Designing a nanobody against a PPOX class F420-dependent oxidoreductase

The target is a PPOX class F420-dependent oxidoreductase from Nitrososphaerota.

Target sequence: MVMDSDSLAILEKYKYINLETYKKNGQAVQTPVWFMISDNTILVQTMNTTGKIKRIRNNQKIRIMPCGIRGEPKGEWIEGTAKLADDAKIQEIARLRVKKYGFKAKMLGMFMKKENLAGIIIQI

Starting nanobody, numbered sequentially along the chain: QVQLQESGGGLVQAGGSLRLSCAASGTIFSLVFFGWYRQAPGKEREFVAAISERGKTPYADSVKGRFTISRDNAKNTVYLQMNSLKPEDTAVYYCAVLMAPRGFSGAIEYWGQGTQVTVSS

Here is the predicted structure of the unmutated complex.
Amino acid sequence: MVMDSDSLAILEKYKYINLETYKKNGQAVQTPVWFMISDNTILVQTMNTTGKIKRIRNNQKIRIMPCGIRGEPKGEWIEGTAKLADDAKIQEIARLRVKKYGFKAKMLGMFMKKENLAGIIIQI
Amino acid sequence: QVQLQESGGGLVQAGGSLRLSCAASGTIFSLVFFGWYRQAPGKEREFVAAISERGKTPYADSVKGRFTISRDNAKNTVYLQMNSLKPEDTAVYYCAVLMAPRGFSGAIEYWGQGTQVTVSS
């Protein structure tokens, strides 16, 4: 399904989205994340050891909502699907993250081991 | 919110030393990184040094071996010892604090107002 360009433009104005992923028993877990938009997809960098990566491997259904850093709602939930990025895409996601978040992303990247990085590709 | 108070800048001759301090106050949560950045006239702000909550200390290549970052957690203060100063170190030096909640793949940053360091030949 082609994503509405107005929805993408609205999301791009926010620093955070609340990413809802699901445990095997169906329980929702919400985590605020940084995100970038490229090629009509929403991209997230995280660590491969986080629970959200395990949950996405088991269940690709997700929801997102623009939020504050602690998850404070700033819009409506949007349903979508998520898949994990390959190594080449992870490198692109890292570059886009620095482009959007600047010094903050560059600083955090200095403390993250490259082999522990993961990428999430979200289509809504 | 976090407030940052910088001190220790000034004028120094090439080869000299300065020690910058940055005291942080306010609400500090999850994963705190202290950093020093600098901006010379007409240039983009660049990373200088950082110290993590666990004591890791990355440095920019241009300052390695000359600058040392350290932290006093009891005082919420970070220091930048600058030795063997060169004219190209002339810049406004900014202290920054990065806070990242656990499980979160992002950060909030706070900046000081900056302190001028001028290195004359």

Nothing here is measured in the lab; every structure and every change in binding is a model's prediction.

Q: What does A50M do to binding?

A: Nothing notable; predicted binding holds steady. The binder's A50, in CDR2, only grazes target M107 and F111, whereas the longer methionine rests against F111. That hydrophobic contact brings no evident gain, so the starting nanobody remains the template, the design on which new edits are made.

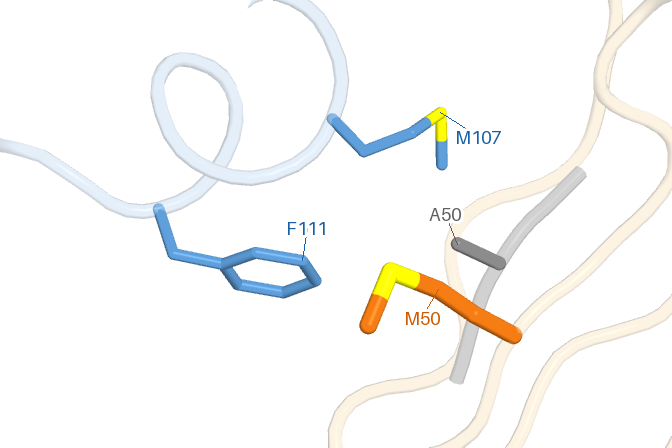
A50M beside target M107 and F111, with the old side chain in gray, the new one in orange and target residues in blue. Throughout, dashed lines are the polar contacts of just the one model drawn; only those that persist from model to model count as bonds in the text.

Q: Does F104G/S105I/I108L compromise binding relative to the template?

A: Yes, predicted binding suffers, and the edits are dropped. In the template's CDR3, F104 lies against target Y16, P32, V33 and I69, and the binder's I108 also meets I69. The binder's S105 hydrogen-bonds to the backbone of target Q45 and, through its own backbone, to target R97. The model cannot place the edited binder reliably. Losing both an aromatic ring and a bonding hydroxyl is a plausible cause, though the edits cannot be judged separately.

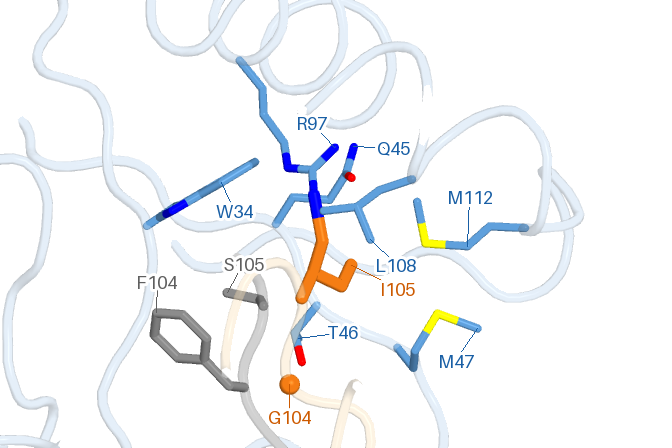
S105I and F104G, with target W34, Q45, T46, M47 and R97 among the residues shown.

Q: Does the nanobody bind the target better with S52E/P101D/S105M?

A: No, it is predicted to bind worse, and the template stays. Before the edits, the binder's S52 touches target F111, its P101 has no consistent partner, and its S105 bonds to target Q45 and R97. No dependable pose emerges afterward. A carboxylate may be unwelcome beside the nonpolar F111, and methionine cannot donate the hydrogen bond that serine does.

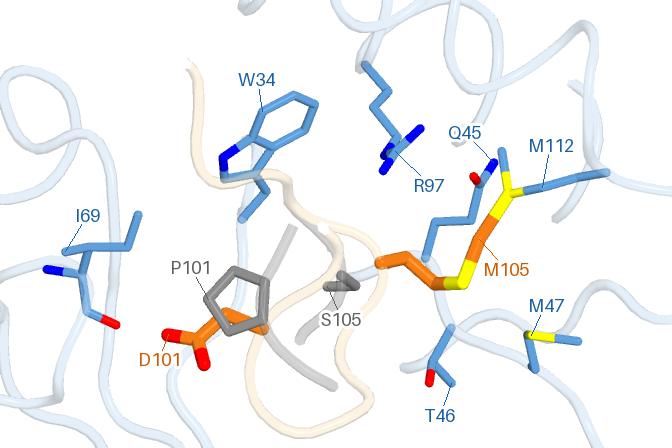
S105M and P101D, shown with target residues including W34, Q45, I69 and R97.

Q: What happens to binding with F33I/G35E/G103T?

A: Predicted binding changes little, so the template is kept. In CDR1, isoleucine at 33 reaches target M107 and L108 as well as the original partner, F111, while E35 just brushes M107. In CDR3, threonine at 103 trades glycine's backbone bond to target K52 for bonds to T46 and M47 and a contact with T50. The pose shifts, however: the binder's F104 leaves target Y16 and P32 for M47 and M112, and its S105 loses target Q45. Gains and losses appear to cancel.

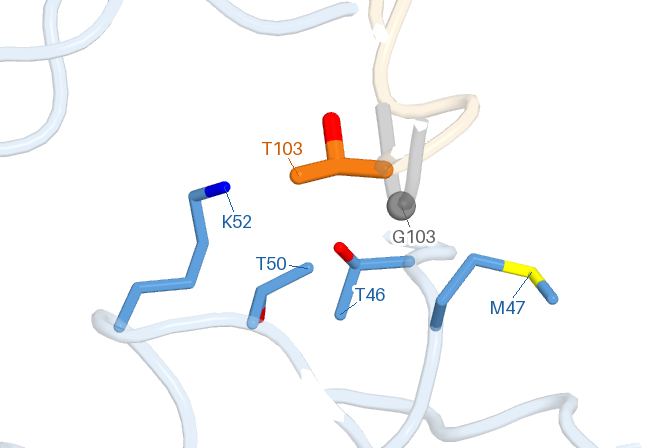
G103T near target T46, M47, T50 and K52, with the old binder overlaid on the new pose.

Q: Is binding compromised by F33Q/S52R/L98I?

A: Yes, the prediction is weaker, and the design is set aside. In the template, F33 and S52 both touch target F111, while L98 in CDR3 sits against target K104 and M107. The new contacts are too uncertain to read. Placing a polar amide and a charge around F111 may be costly, though the reshaped side chain at 98 could also contribute.

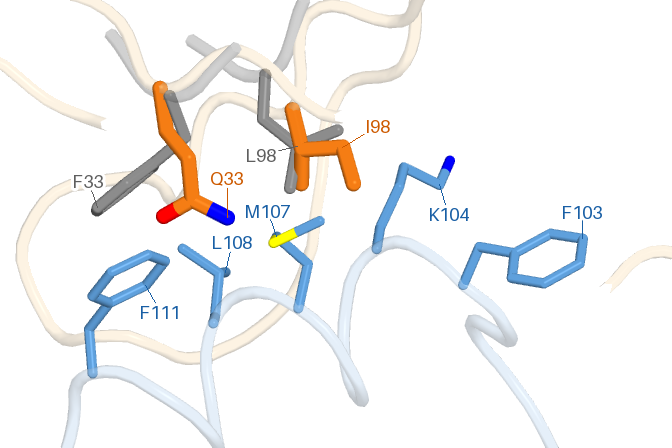
F33Q and L98I, overlaid on the earlier pose, with target F103, K104, M107, L108 and F111.

Q: Does P58N/F104Y/E109V make a better binder?

A: Yes, predicted binding is far better, and this design becomes the template. The binder's N58 keeps proline's contacts with target M110 and F111. Its Y104 leaves the target patch around Y16 and P32 to lie against L108 and M112, with a backbone hydrogen bond to target R97. Its V109 meets target M107, where glutamate touches K104. The backbone bond from binder G103 to target K52 is lost. Better coverage of the hydrophobic surface around M107 and L108 may explain the gain, but no single edit can claim it.

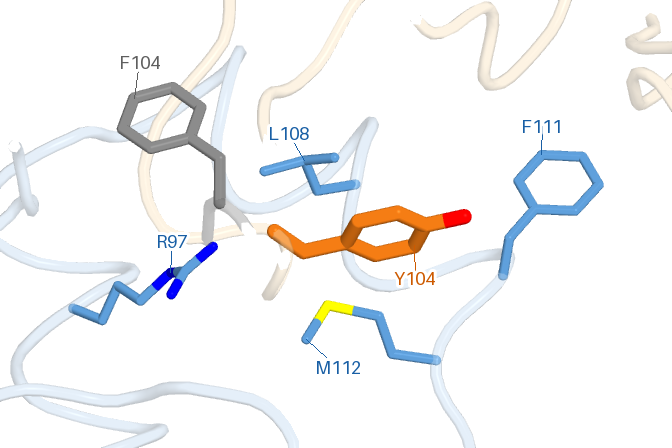
F104Y with target R97, L108, F111 and M112, the old binder overlaid on the new pose.

Q: What does F29D/L98W/S105V do to binding?

A: It is expected to stay about level, and the edits are not kept. Binder position 29 gives up a faint contact with target R70. Tryptophan at 98 adds target F103 and K104 to leucine's partners, M107 and L108. Valine at 105 loses serine's hydrogen bonds to target W34, Q45 and T46, but nestles among Y16, P32, V33, W34 and I69 and bonds to the I69 backbone. As the pose shifts, the binder's Y104 loses target R97, L108 and M112, so the new packing seems only to replace the old.

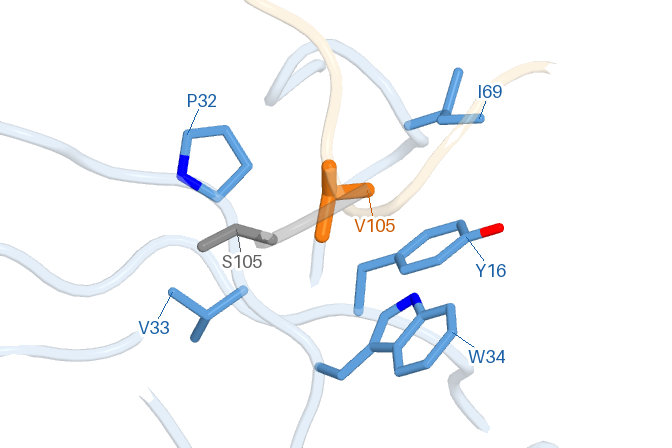
S105V with target Y16, P32, V33, W34 and I69, the old binder overlaid on the new pose.

Q: Does G106L compromise binding relative to the template?

A: No, it is a predicted improvement, and L106 joins the template. Glycine at this CDR3 position scarcely reaches target Y16, W34 and L108. Leucine settles against target Y16, P32, V33 and W34. Elsewhere, binder R102 gains target T31 and a backbone bond to K52, binder Y104 gains target M47, and binder S52 loses target F111. This lone edit earns the credit, probably because it buries a nonpolar patch that glycine has no side chain to cover.

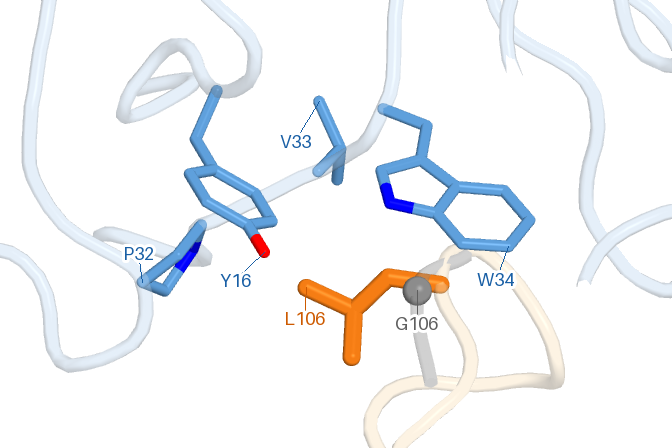
G106L with target Y16, P32, V33 and W34.

Q: Is the target bound better with L98K/G103Q/Y104D?

A: No, modelled binding is far worse, and the template stands. Its L98 and Y104 together cover target M47, M107, L108 and M112, while the backbone of its G103 bonds to target T46 and M47. The edited binder finds no convincing placement. Two charges now occupy positions that face hydrophobic side chains, and the cost of stripping water from them is a likely contributor.

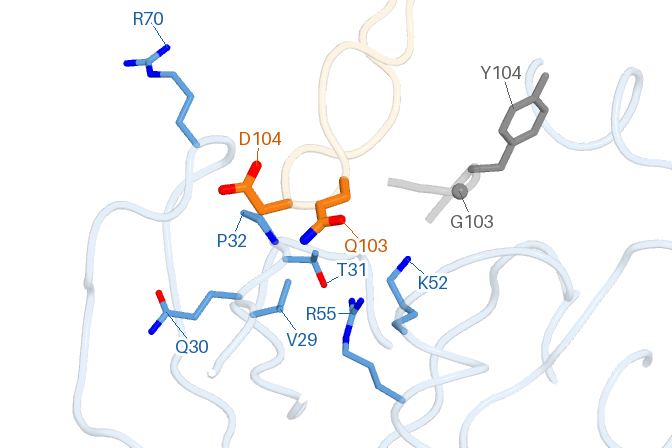
Y104D and G103Q, overlaid on the earlier pose, with target residues including T31, P32, K52, R55 and R70.

Q: How does A100F/R102N/L106F affect binding?

A: It weakens predicted binding, so none of it is carried forward. Phenylalanine at 100 extends alanine's contact with target L108 to M107 and F111. Asparagine at 102 retains target T31 and K52, swaps packing against P32 for a hydrogen bond, and adds a bond to T46. Phenylalanine at 106 exchanges target V33 for I69. Meanwhile, binder V32, F33 and L98 lose target F111, M107 and L108, respectively. The larger rings may displace their neighbors, but the contacts alone do not clearly explain the decline.

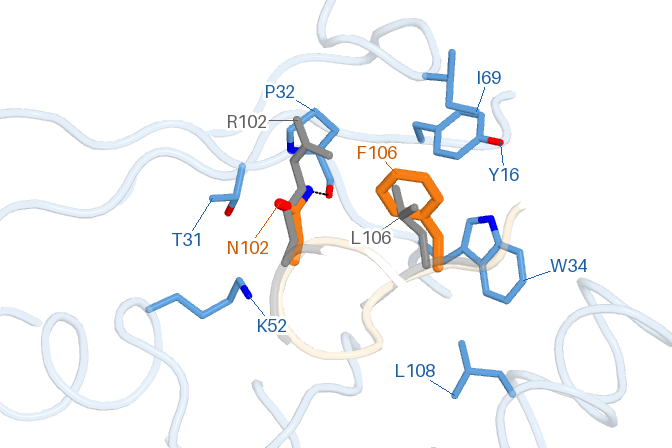
L106F and R102N, with target residues including Y16, T31, P32, W34, K52 and I69.

Q: Does the nanobody bind better with S52L?

A: No, the prediction is about the same, and serine stays. Leucine reaches target F111, which the template's S52 does not steadily touch, but the binder's A50 loses F111 in turn. The hydrogen bond from binder S105 to target T46 also becomes a simple contact. One CDR2 residue seems merely to take over from another.

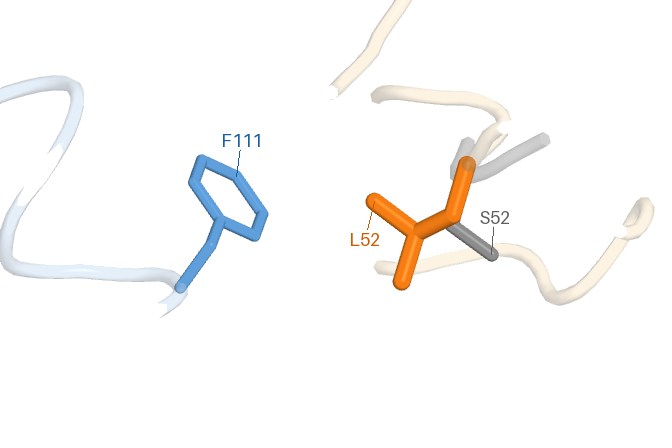
S52L beside target F111.

Q: Does L98V/G103F/S105R compromise binding?

A: Yes, severely in the prediction, and the template is unchanged. Its L98 touches target M107 and L108, and its G103 bonds to target T46 and M47. Its S105 touches target V33 and hydrogen-bonds to W34, T46 and K52. There is no trustworthy new pose to compare, but two very large side chains may keep this stretch of CDR3 from approaching closely enough to make those bonds.

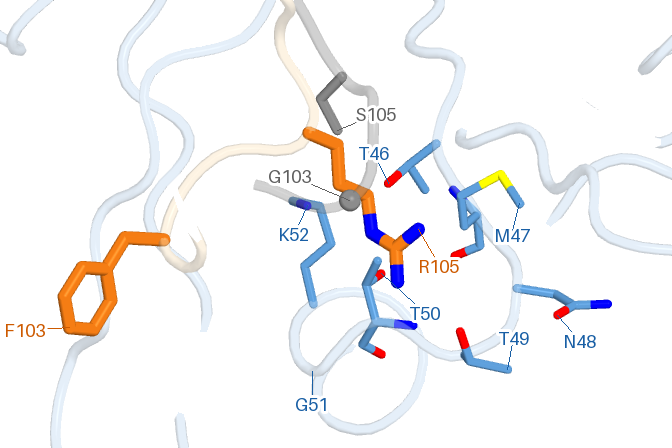
S105R and G103F, overlaid on the earlier pose, with the target stretch from T46 to K52.

Q: What does F33Y/L98P/A107S do to binding?

A: Computed binding falls sharply, and the edits are discarded. All three template residues have nonpolar partners: F33 has target M107 and F111, L98 has target M107 and L108, and A107 has target W34 and L108. The model leaves the new arrangement unresolved. Added hydroxyls may suit these surfaces poorly, and proline may distort the base of CDR3.

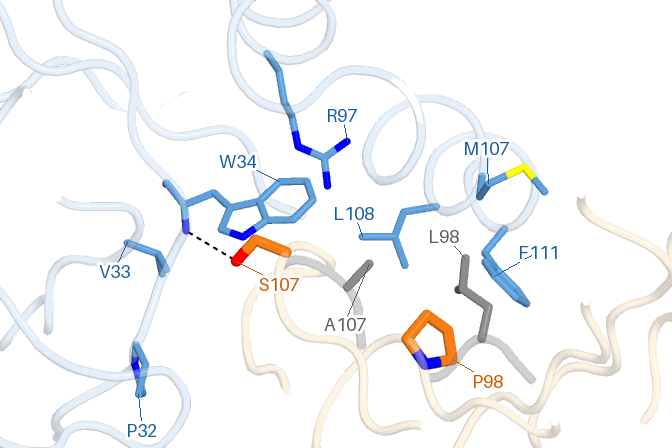
A107S and L98P, with target residues including W34, M107, L108 and F111.

Q: Is binding better with G103M/Y104I/V109Y?

A: No, it is predicted to be much worse, so the template holds. There, G103 bonds to target T46 and M47, Y104 lies among target M47, L108 and M112 while bonding to R97, and V109 touches target K104 and M107. Without a reliable pose, any explanation is tentative. Extra bulk at binder positions 103 and 109, or branching next to the backbone at 104, could disturb the loop's fit.

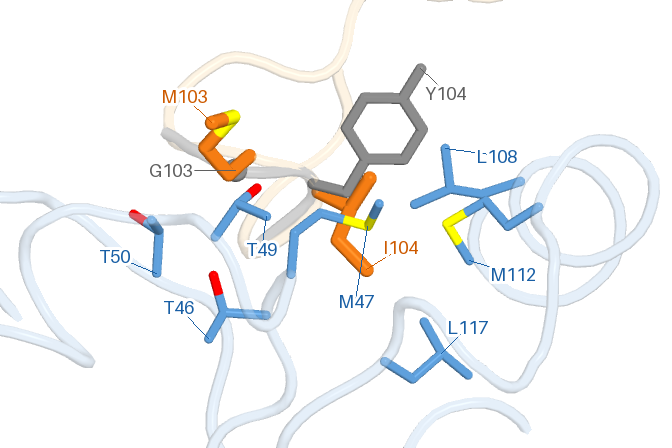
Y104I and G103M, with target residues including T46, M47, L108 and M112.

Q: Does S105T compromise binding relative to the template?

A: Yes, modelled binding is weaker, and serine is retained. Threonine keeps the contact with target V33 and the backbone bond with W34, but loses the hydrogen bonds to T46 and K52, now only touching T46. Binder R102 loses target T31 and K52, and binder V32 loses target F111, although CDR2 gains contacts with target M110 and F111. The added methyl group probably keeps the hydroxyl from lining up with its partners.

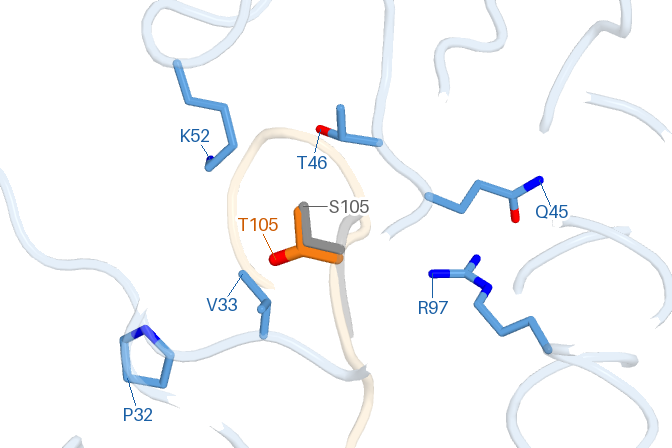
S105T with target P32, V33, Q45, T46, K52 and R97.

Q: What does K56R/R102H/Y104Q do to binding?

A: It strengthens predicted binding, and the edits are adopted. Arginine at 56 lies against target F111, where lysine has no lasting contact; its flat, charged end is chemically suited to an aromatic ring. Histidine at 102 preserves the contacts with target T31, P32 and K52. Glutamine at 104 preserves those with target M47, L108, M112 and R97, so they do not require a ring. Binder F33 gains target M110 and binder S52 regains target F111, which binder V32 loses. Binder S105 still touches target T46 but no longer hydrogen-bonds to it or to K52, suggesting that those bonds alone do not explain the S105T result. Which edit drives the gain is unknown.

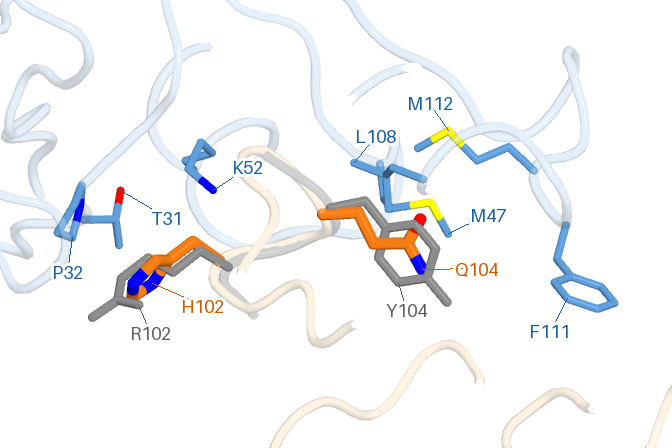
Y104Q and R102H, with target residues including T31, P32, M47, K52, L108 and M112.

That design is the best overall. It carries K56R/P58N/R102H/F104Q/G106L/E109V relative to the start and is predicted to bind far better, with a confidently modelled interface.

Final sequence: QVQLQESGGGLVQAGGSLRLSCAASGTIFSLVFFGWYRQAPGKEREFVAAISERGRTNYADSVKGRFTISRDNAKNTVYLQMNSLKPEDTAVYYCAVLMAPHGQSLAIVYWGQGTQVTVSS

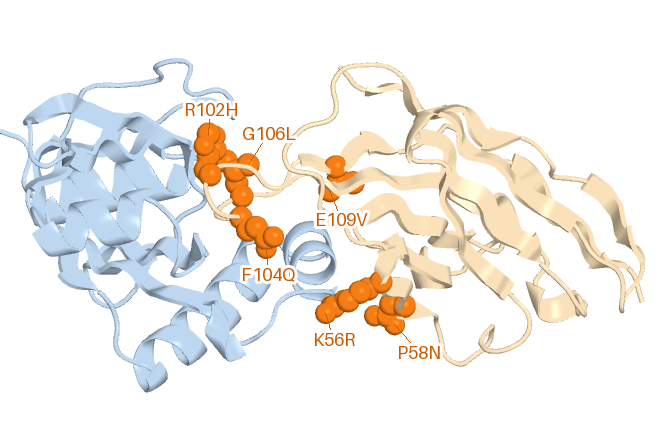
The whole final complex, with the target in pale blue, the binder in pale orange and side chains that differ from the start as orange spheres.

What, then, does this target want from a binder? The predictions favor broad, mostly nonpolar cover for target F103, M107, L108, M110 and F111. The binder supplies it through F33, L98, A107 and V109 and the framework aromatics Y37, F47 and W111. Its CDR2, including R56 and N58, gathers around target F111, although larger hydrophobic residues at 50 or 52 add nothing evident.

The predictions also favor a close-fitting CDR3. Leucine at binder position 106, against target Y16, P32, V33 and W34, is the one gain traced to a single edit. Binder positions 102 to 105 supply backbone hydrogen bonds, with arginine or histidine at 102, glycine at 103, tyrosine or glutamine at 104, and serine at 105. Threonine at 103 and valine at 105 appear in designs that only break even, each in a shifted pose.

Threonine at 105 is disfavored on its own. The other cautions come from combined edits and are less certain: the predictions argue against long or bulky side chains at 103 and 105, lysine or proline at 98, and glycine, aspartate or isoleucine at 104.